# Minibinder design against nicotinamidase

The target is nicotinamidase.

Target sequence: MNYLKNDLSVKSTDALIIVDVQNDFCYGGALPVPEGDQVIPVLNDYIRIFKNANAKIFATRDWHPPNHISFKAQGGPWPPHCVQDTEGAKFHPDLKLPSDAAIISKATDPRKEAYSGFDGTELADMLNKAGVKRLFVGGLATDYCVKNTVLDARKLGFPTVLLLDAVRGINAKPDDVKAAIAAMIQSGAEQATLEDFQETFEFPPTDDSDTEVLAKKPLIKADTKKRARMRPRGKYKRVRTEQ

Starting minibinder: SSFREEIEEMFARLDELMAEAQRLMASDDGDDERAETLFVQIQFAMADIRQAVPDSSDPENEPEVQQARQQVAYYQQLLDELEDELAERQRRRQ

All structures, and all verdicts on whether binding rose, fell or held steady, came from computation rather than measurement.

## The middle of helix 2 and its surroundings

Round 1 introduced F44M/Q51P into the starting design. On the binder's second helix, F44 lay against target L31, W78, Y144 and I170, while Q51 hydrogen-bonded to target Y115. The variant ranked far lower, and no reliable binding mode was predicted. Methionine gives up the aromatic ring, and proline both removes the hydrogen bond and tends to distort a helix, so either could have been responsible.

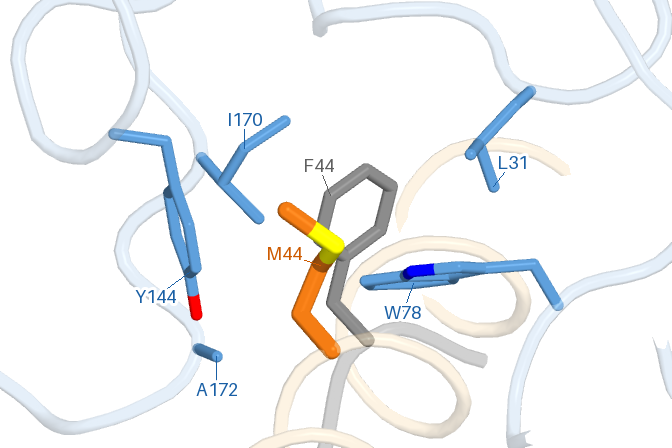
F44M near target L31, W78, Y144 and I170, with the old side chain gray, the new one orange and target residues blue. The close-ups each come from a single predicted structure, whose polar contacts are dashed; only those that persist from model to model count as bonds in the text.

Round 2, again from the start, tested D32S/F44I/R50E. Binder D32 had no lasting contact, F44 occupied its hydrophobic patch, and R50 rested against target P77. This combination ranked far lower, with an uncertain placement. Branched isoleucine may fit the patch poorly, but the charge reversal at 50 and the change at 32 clouded the comparison.

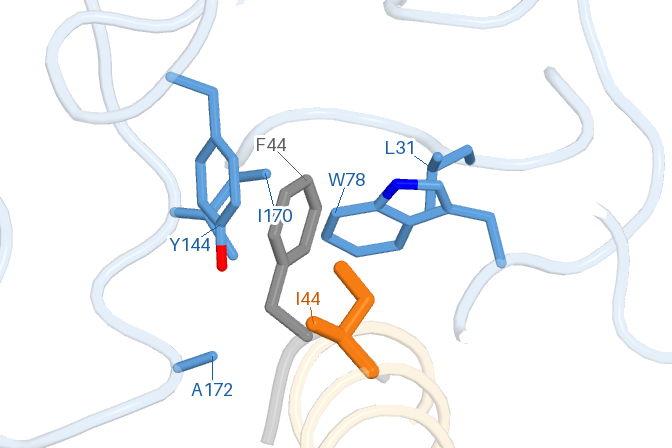
F44I beside target L31, W78, Y144 and I170.

In round 3, F44N/R50A replaced the same phenylalanine and the arginine beside target P77. The ranking fell steeply, and the complex could not be modelled with confidence. Small, polar asparagine would plausibly cover a hydrophobic surface badly, while alanine offers little reach toward P77.

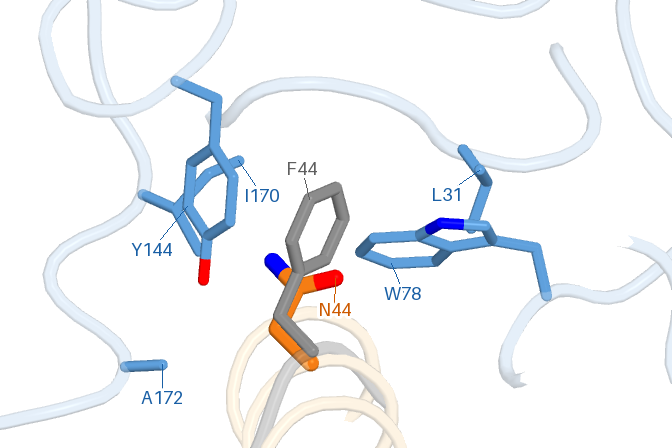
F44N, laid onto the earlier design's pose, with target L31, W78, Y144 and I170.

Round 4 used F44M/R50M, putting methionine at both the hydrophobic patch and the contact with target P77. It too ranked far lower and lacked a dependable pose. Two long, nonpolar side chains were not enough, which hinted that shape mattered as well as hydrophobicity.

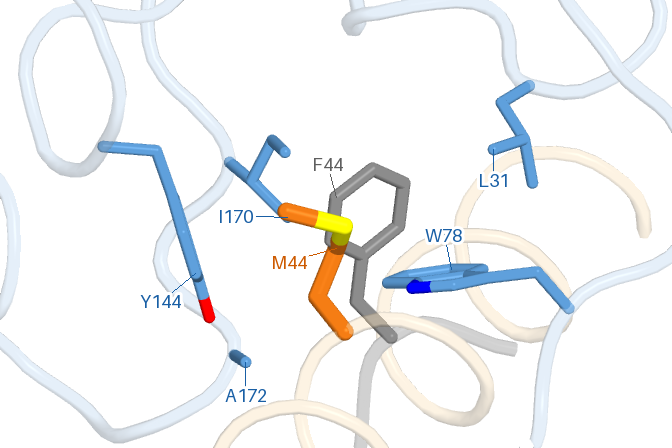
F44M among target L31, W78, Y144 and I170.

Round 5 applied F44L/R50M/E83K, changing those two contact residues along with E83, a helix 3 residue that did not regularly meet the target. The design ranked well below the start, with its position unresolved. Leucine lacks phenylalanine's flat face, although the accompanying mutations prevented assigning the loss to it.

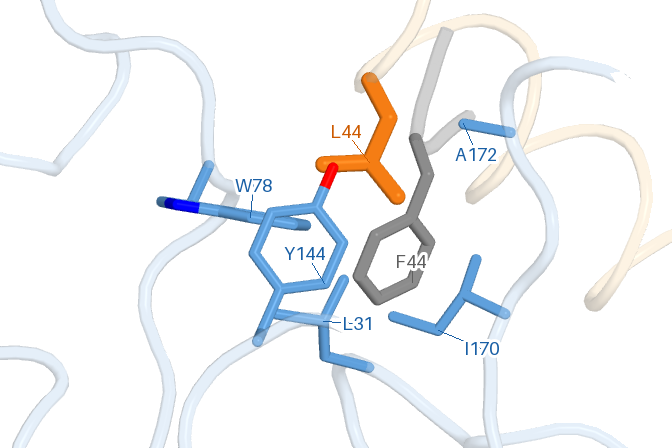
F44L next to target L31, W78, Y144 and I170.

Round 6 made L17E/A47R/Q76E. Binder L17 grazed target A172, A47 sat against target P77 and W78, and Q76 hydrogen-bonded to target K72. The result ranked far lower, without a trustworthy complex. Arginine may have been too large for the space at 47, or a charge at 17 may have disturbed the binder's own packing. The starting design remained the current lead.

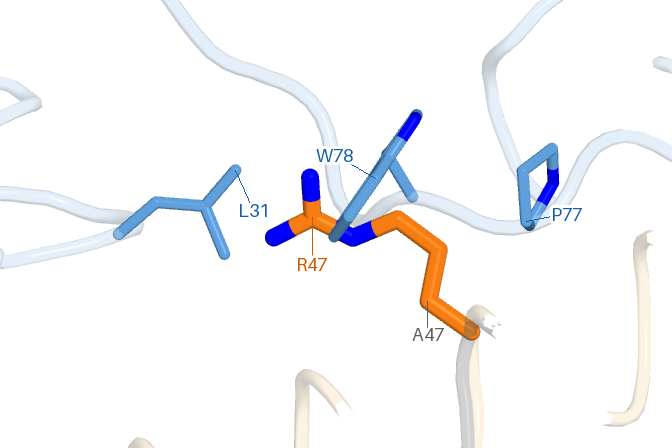
A47R, laid onto the earlier design's pose, near target L31, P77 and W78.

## The outer part of helix 3

Round 7 tried D80N/A87E, at two binder positions with no persistent target contact. The ranking was essentially unchanged. N80 formed a backbone hydrogen bond with target R240, and E87 brushed the same residue. That arginine lies in the target's highly charged tail, which may be too mobile to offer much support. Neither mutation was kept.

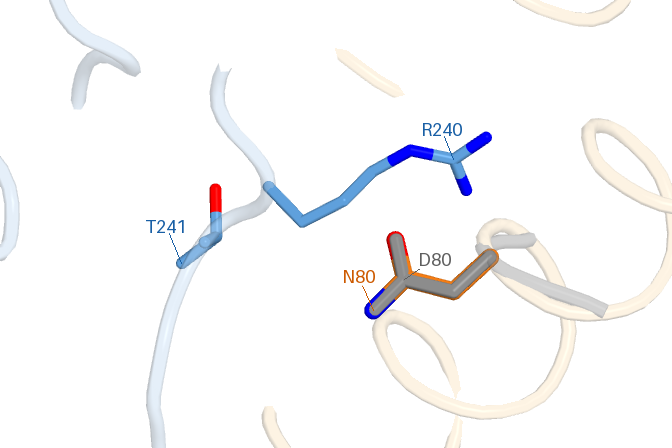
D80N with target R240 and T241.

## The face of helix 2 toward the proline-rich loops

Round 8 brought V40T/A47G. Binder V40 had touched target P32 and P34, and A47 had touched target P77 and W78. The pair ranked higher and became the current lead.

T40 hydrogen-bonded to the backbone of target P32 and leaned against I170, while G47 only skimmed P77 and W78. Threonine is close to valine in shape but adds a hydroxyl, suited to an exposed backbone group beside a nonpolar surface. Glycine may have eased a tight approach, despite its usual cost to helix stability. Their separate contributions were not established.

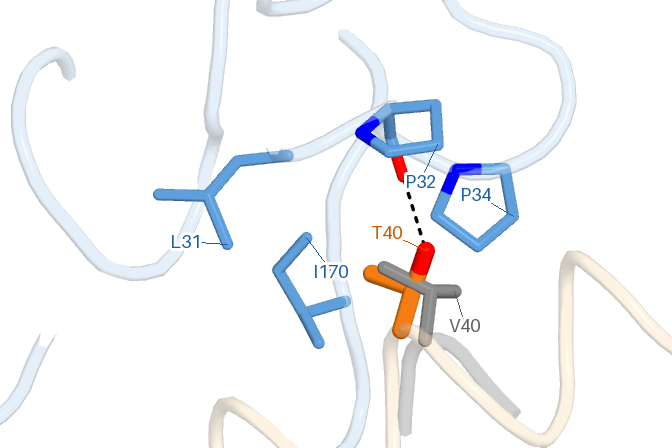
V40T with target L31, P32, P34 and I170.

Round 9 placed T40L/Q43L on the current lead, where T40 bonded to the target's P32 backbone and Q43 contacted target L31 and P79. This variant ranked lower and was dropped.

L40 touched target P32 and P34 but could not make the hydrogen bond, and L43 met target L31 and R238 instead of P79. Binder E36 and E83 picked up target Y236, and Q41 gained packing with N171. However, binder R13 lost its bond to the target's A172 backbone, and Q76 lost packing against K72. The leucines seemed to shift the binder, trading useful contacts for less valuable ones with the tail.

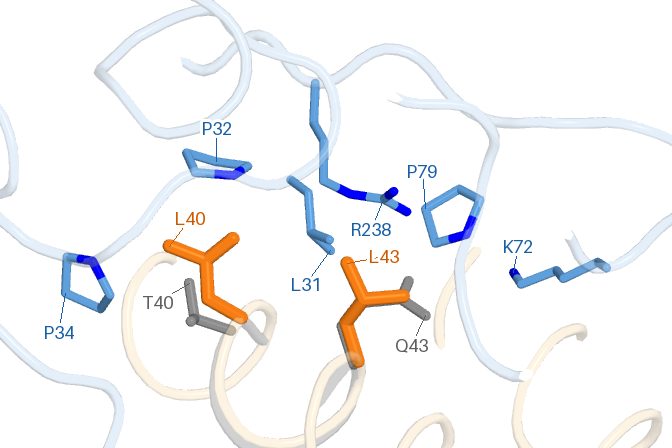
T40L/Q43L, with the old binder laid onto the new pose, near target L31, P32, P34, P79 and R238.

## The hydrophobic patch and its rim

Round 10 combined F44H/G47A/R50E. In the current lead, F44 covered the target's hydrophobic patch, G47 lay lightly against target P77 and W78, and R50 was also beside P77. The ranking dropped sharply, and no credible pose emerged. Histidine is aromatic but smaller and more polar than phenylalanine, so a ring alone may not suffice. With the other mutations present, this said little about alanine versus glycine at 47.

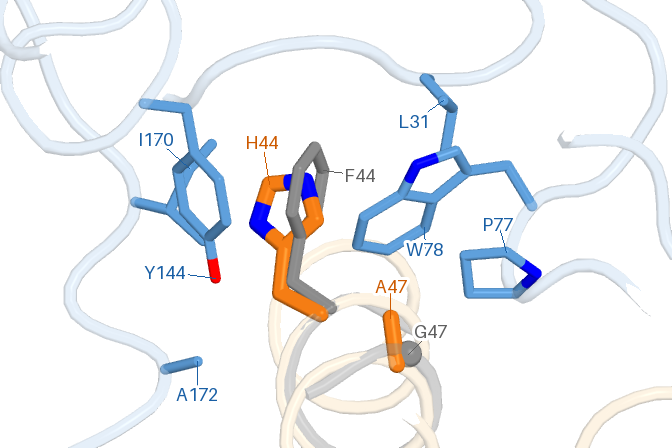
F44H/G47A, laid onto the earlier design's pose, with target L31, P77, W78, Y144 and I170.

Round 11 paired F44L/A45S, altering the phenylalanine on the patch and a neighbor that only just reached target A172. It ranked far below the current lead and could not be placed reliably. Because A45S was a small change at a marginal contact, losing the ring was the likelier cause.

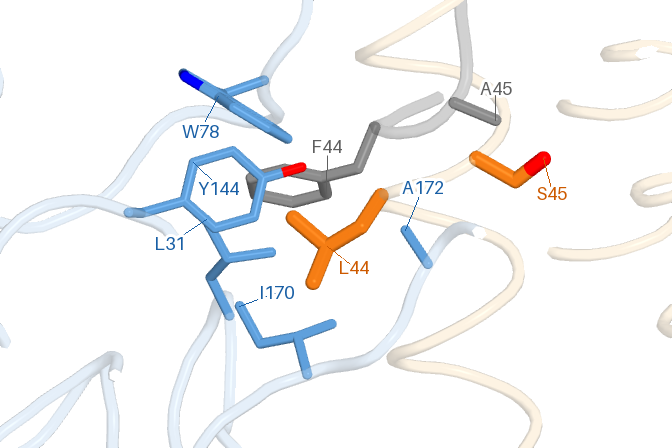
F44L/A45S beside target L31, W78, Y144, I170 and A172.

## Helix 3 away from the target

Round 12 tested E64T alone, at a binder position that made no consistent contact. It ranked level with the current lead and was not adopted. T64 also stayed clear of the target, consistent with a site that contributes little to predicted binding.

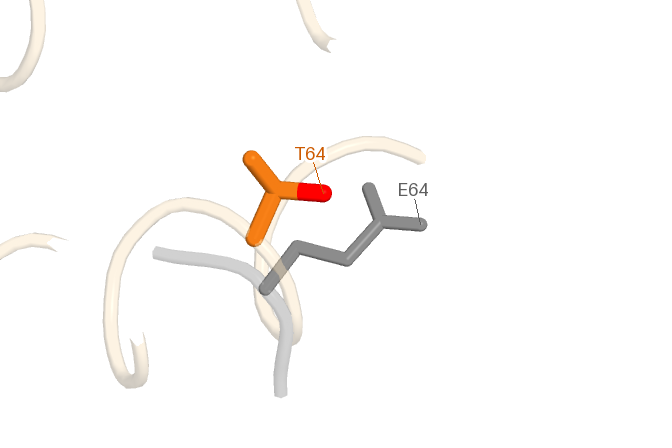
E64T, with the old binder laid onto the new pose and no target residue near enough to draw.

## Helix 2 along the target's G75–P79 loop

Round 13 made the single mutation Q43H, where the binder's glutamine touched target L31 and P79. The design ranked higher and took over as the current lead.

H43 kept those contacts, added target W78 and hydrogen-bonded to the backbone of P77. Binder R50 also gained contact with target G76, although binder Q76 lost its hydrogen bond to K72. Histidine probably suited this site because it offers both a flat face for packing and a nitrogen for bonding to the backbone, a combination that leucine lacks and flexible glutamine did not achieve.

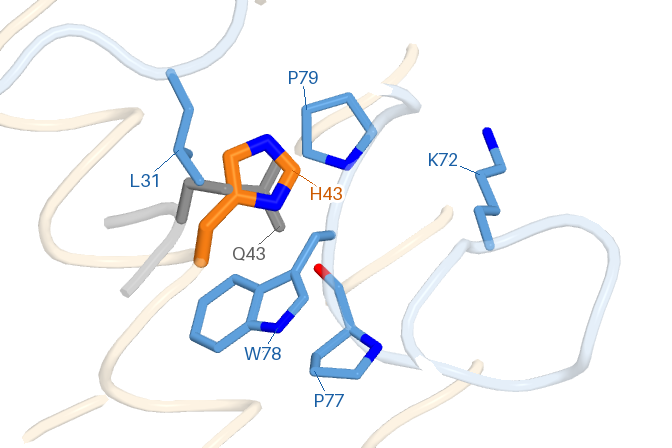
Q43H with target L31, P77, W78 and P79.

Round 14 examined F44M by itself, replacing the ring that lay against target L31, W78, Y144 and I170. It ranked far lower, so F44 stayed.

M44 reached the same target residues, and the only loss elsewhere was between binder R50 and target G76. The contacts alone therefore did not explain the size of the drop. A rigid ring probably fills the patch and meets its aromatic residues better than a flexible chain can. This cost of methionine may also have accounted for much of rounds 1 and 4.

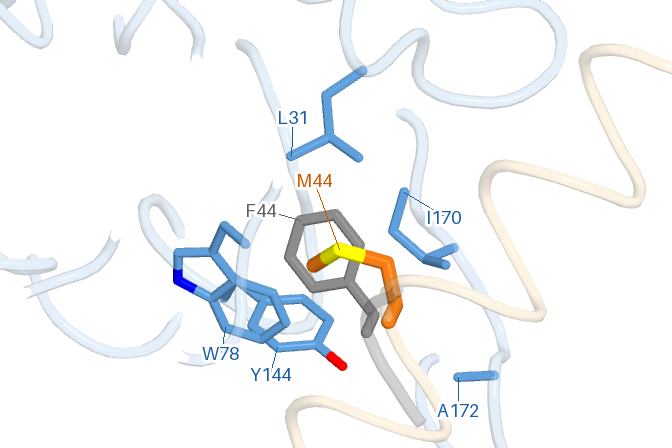
F44M against target L31, W78, Y144 and I170.

Round 15 introduced D28E/E36V/R50L. Binder D28, in a loop, had no stable contact, and E36 grazed target Y27 and P32. R50 hydrogen-bonded to the target's G75 backbone and lay along G76 and P77. Together the mutations ranked higher, and all were kept.

E28 remained uninvolved, V36 settled against target P32, and L50 held on to G76 and P77 without the hydrogen bond. Compact nonpolar side chains may suit these proline surfaces better than charged ones, though no single mutation could be credited. Arginine was evidently dispensable at 50, and every earlier replacement there had been accompanied by a change to F44.

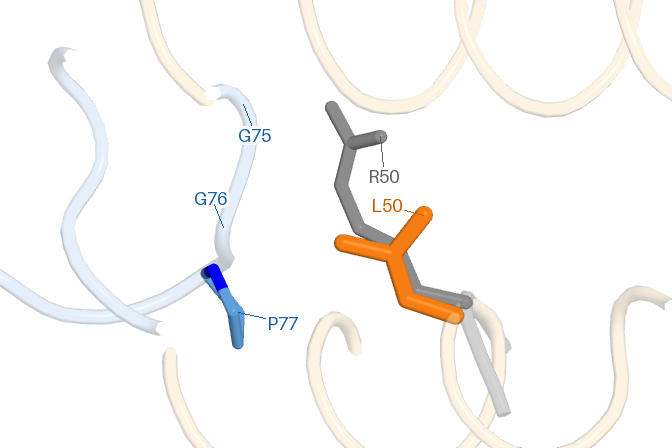
R50L alongside target G75, G76 and P77.

## What the target wants from a binder

The best design came from round 15 and carried D28E/E36V/V40T/Q43H/A47G/R50L. It ranked far higher than the start, with a confidently predicted interface.

Final minibinder: SSFREEIEEMFARLDELMAEAQRLMASEDGDDERAVTLFTQIHFAMGDILQAVPDSSDPENEPEVQQARQQVAYYQQLLDELEDELAERQRRRQ

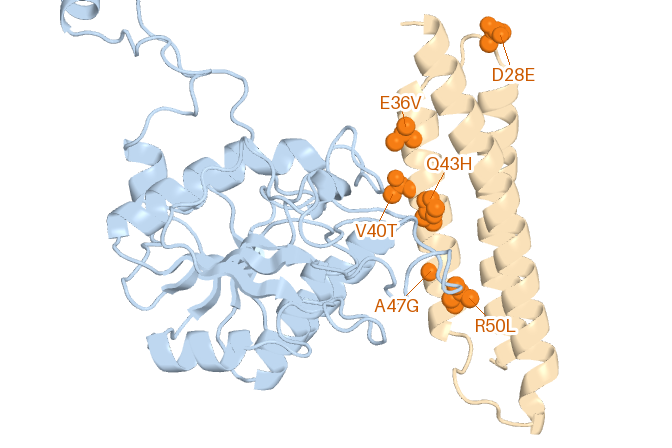
The whole final complex, with the target pale blue, the binder pale orange and side chains that differ from the start as orange spheres.

The predictions favor a helix laid across the target's loops and anchored by F44 against target L31, W78, Y144 and I170. Around that anchor, they favor side chains that both pack and bond to exposed backbone: binder T40 at target P32, and H43 at target P77. The preferred combinations also placed glycine at 47 and nonpolar residues at 36 and 50, facing target prolines.

Other modelled contacts are reasonable to retain, although no round isolated their value. Binder R13 and Q41 bonded to the target backbone across I170–A172, and T37 touched target P34. Binder D48 bonded to target Y144 and formed a salt bridge with K173, despite the nearby negative charge of D176. Binder Q76 and D80 met target K72, the latter through a salt bridge.

Above all, the predictions argue against replacing F44, since every variant that did so ranked far lower. More tentatively, they disfavor paired leucines at 40 and 43, a bulky residue at 47 and proline within the contact helix. New contacts with the target's charged tail brought no predicted gain.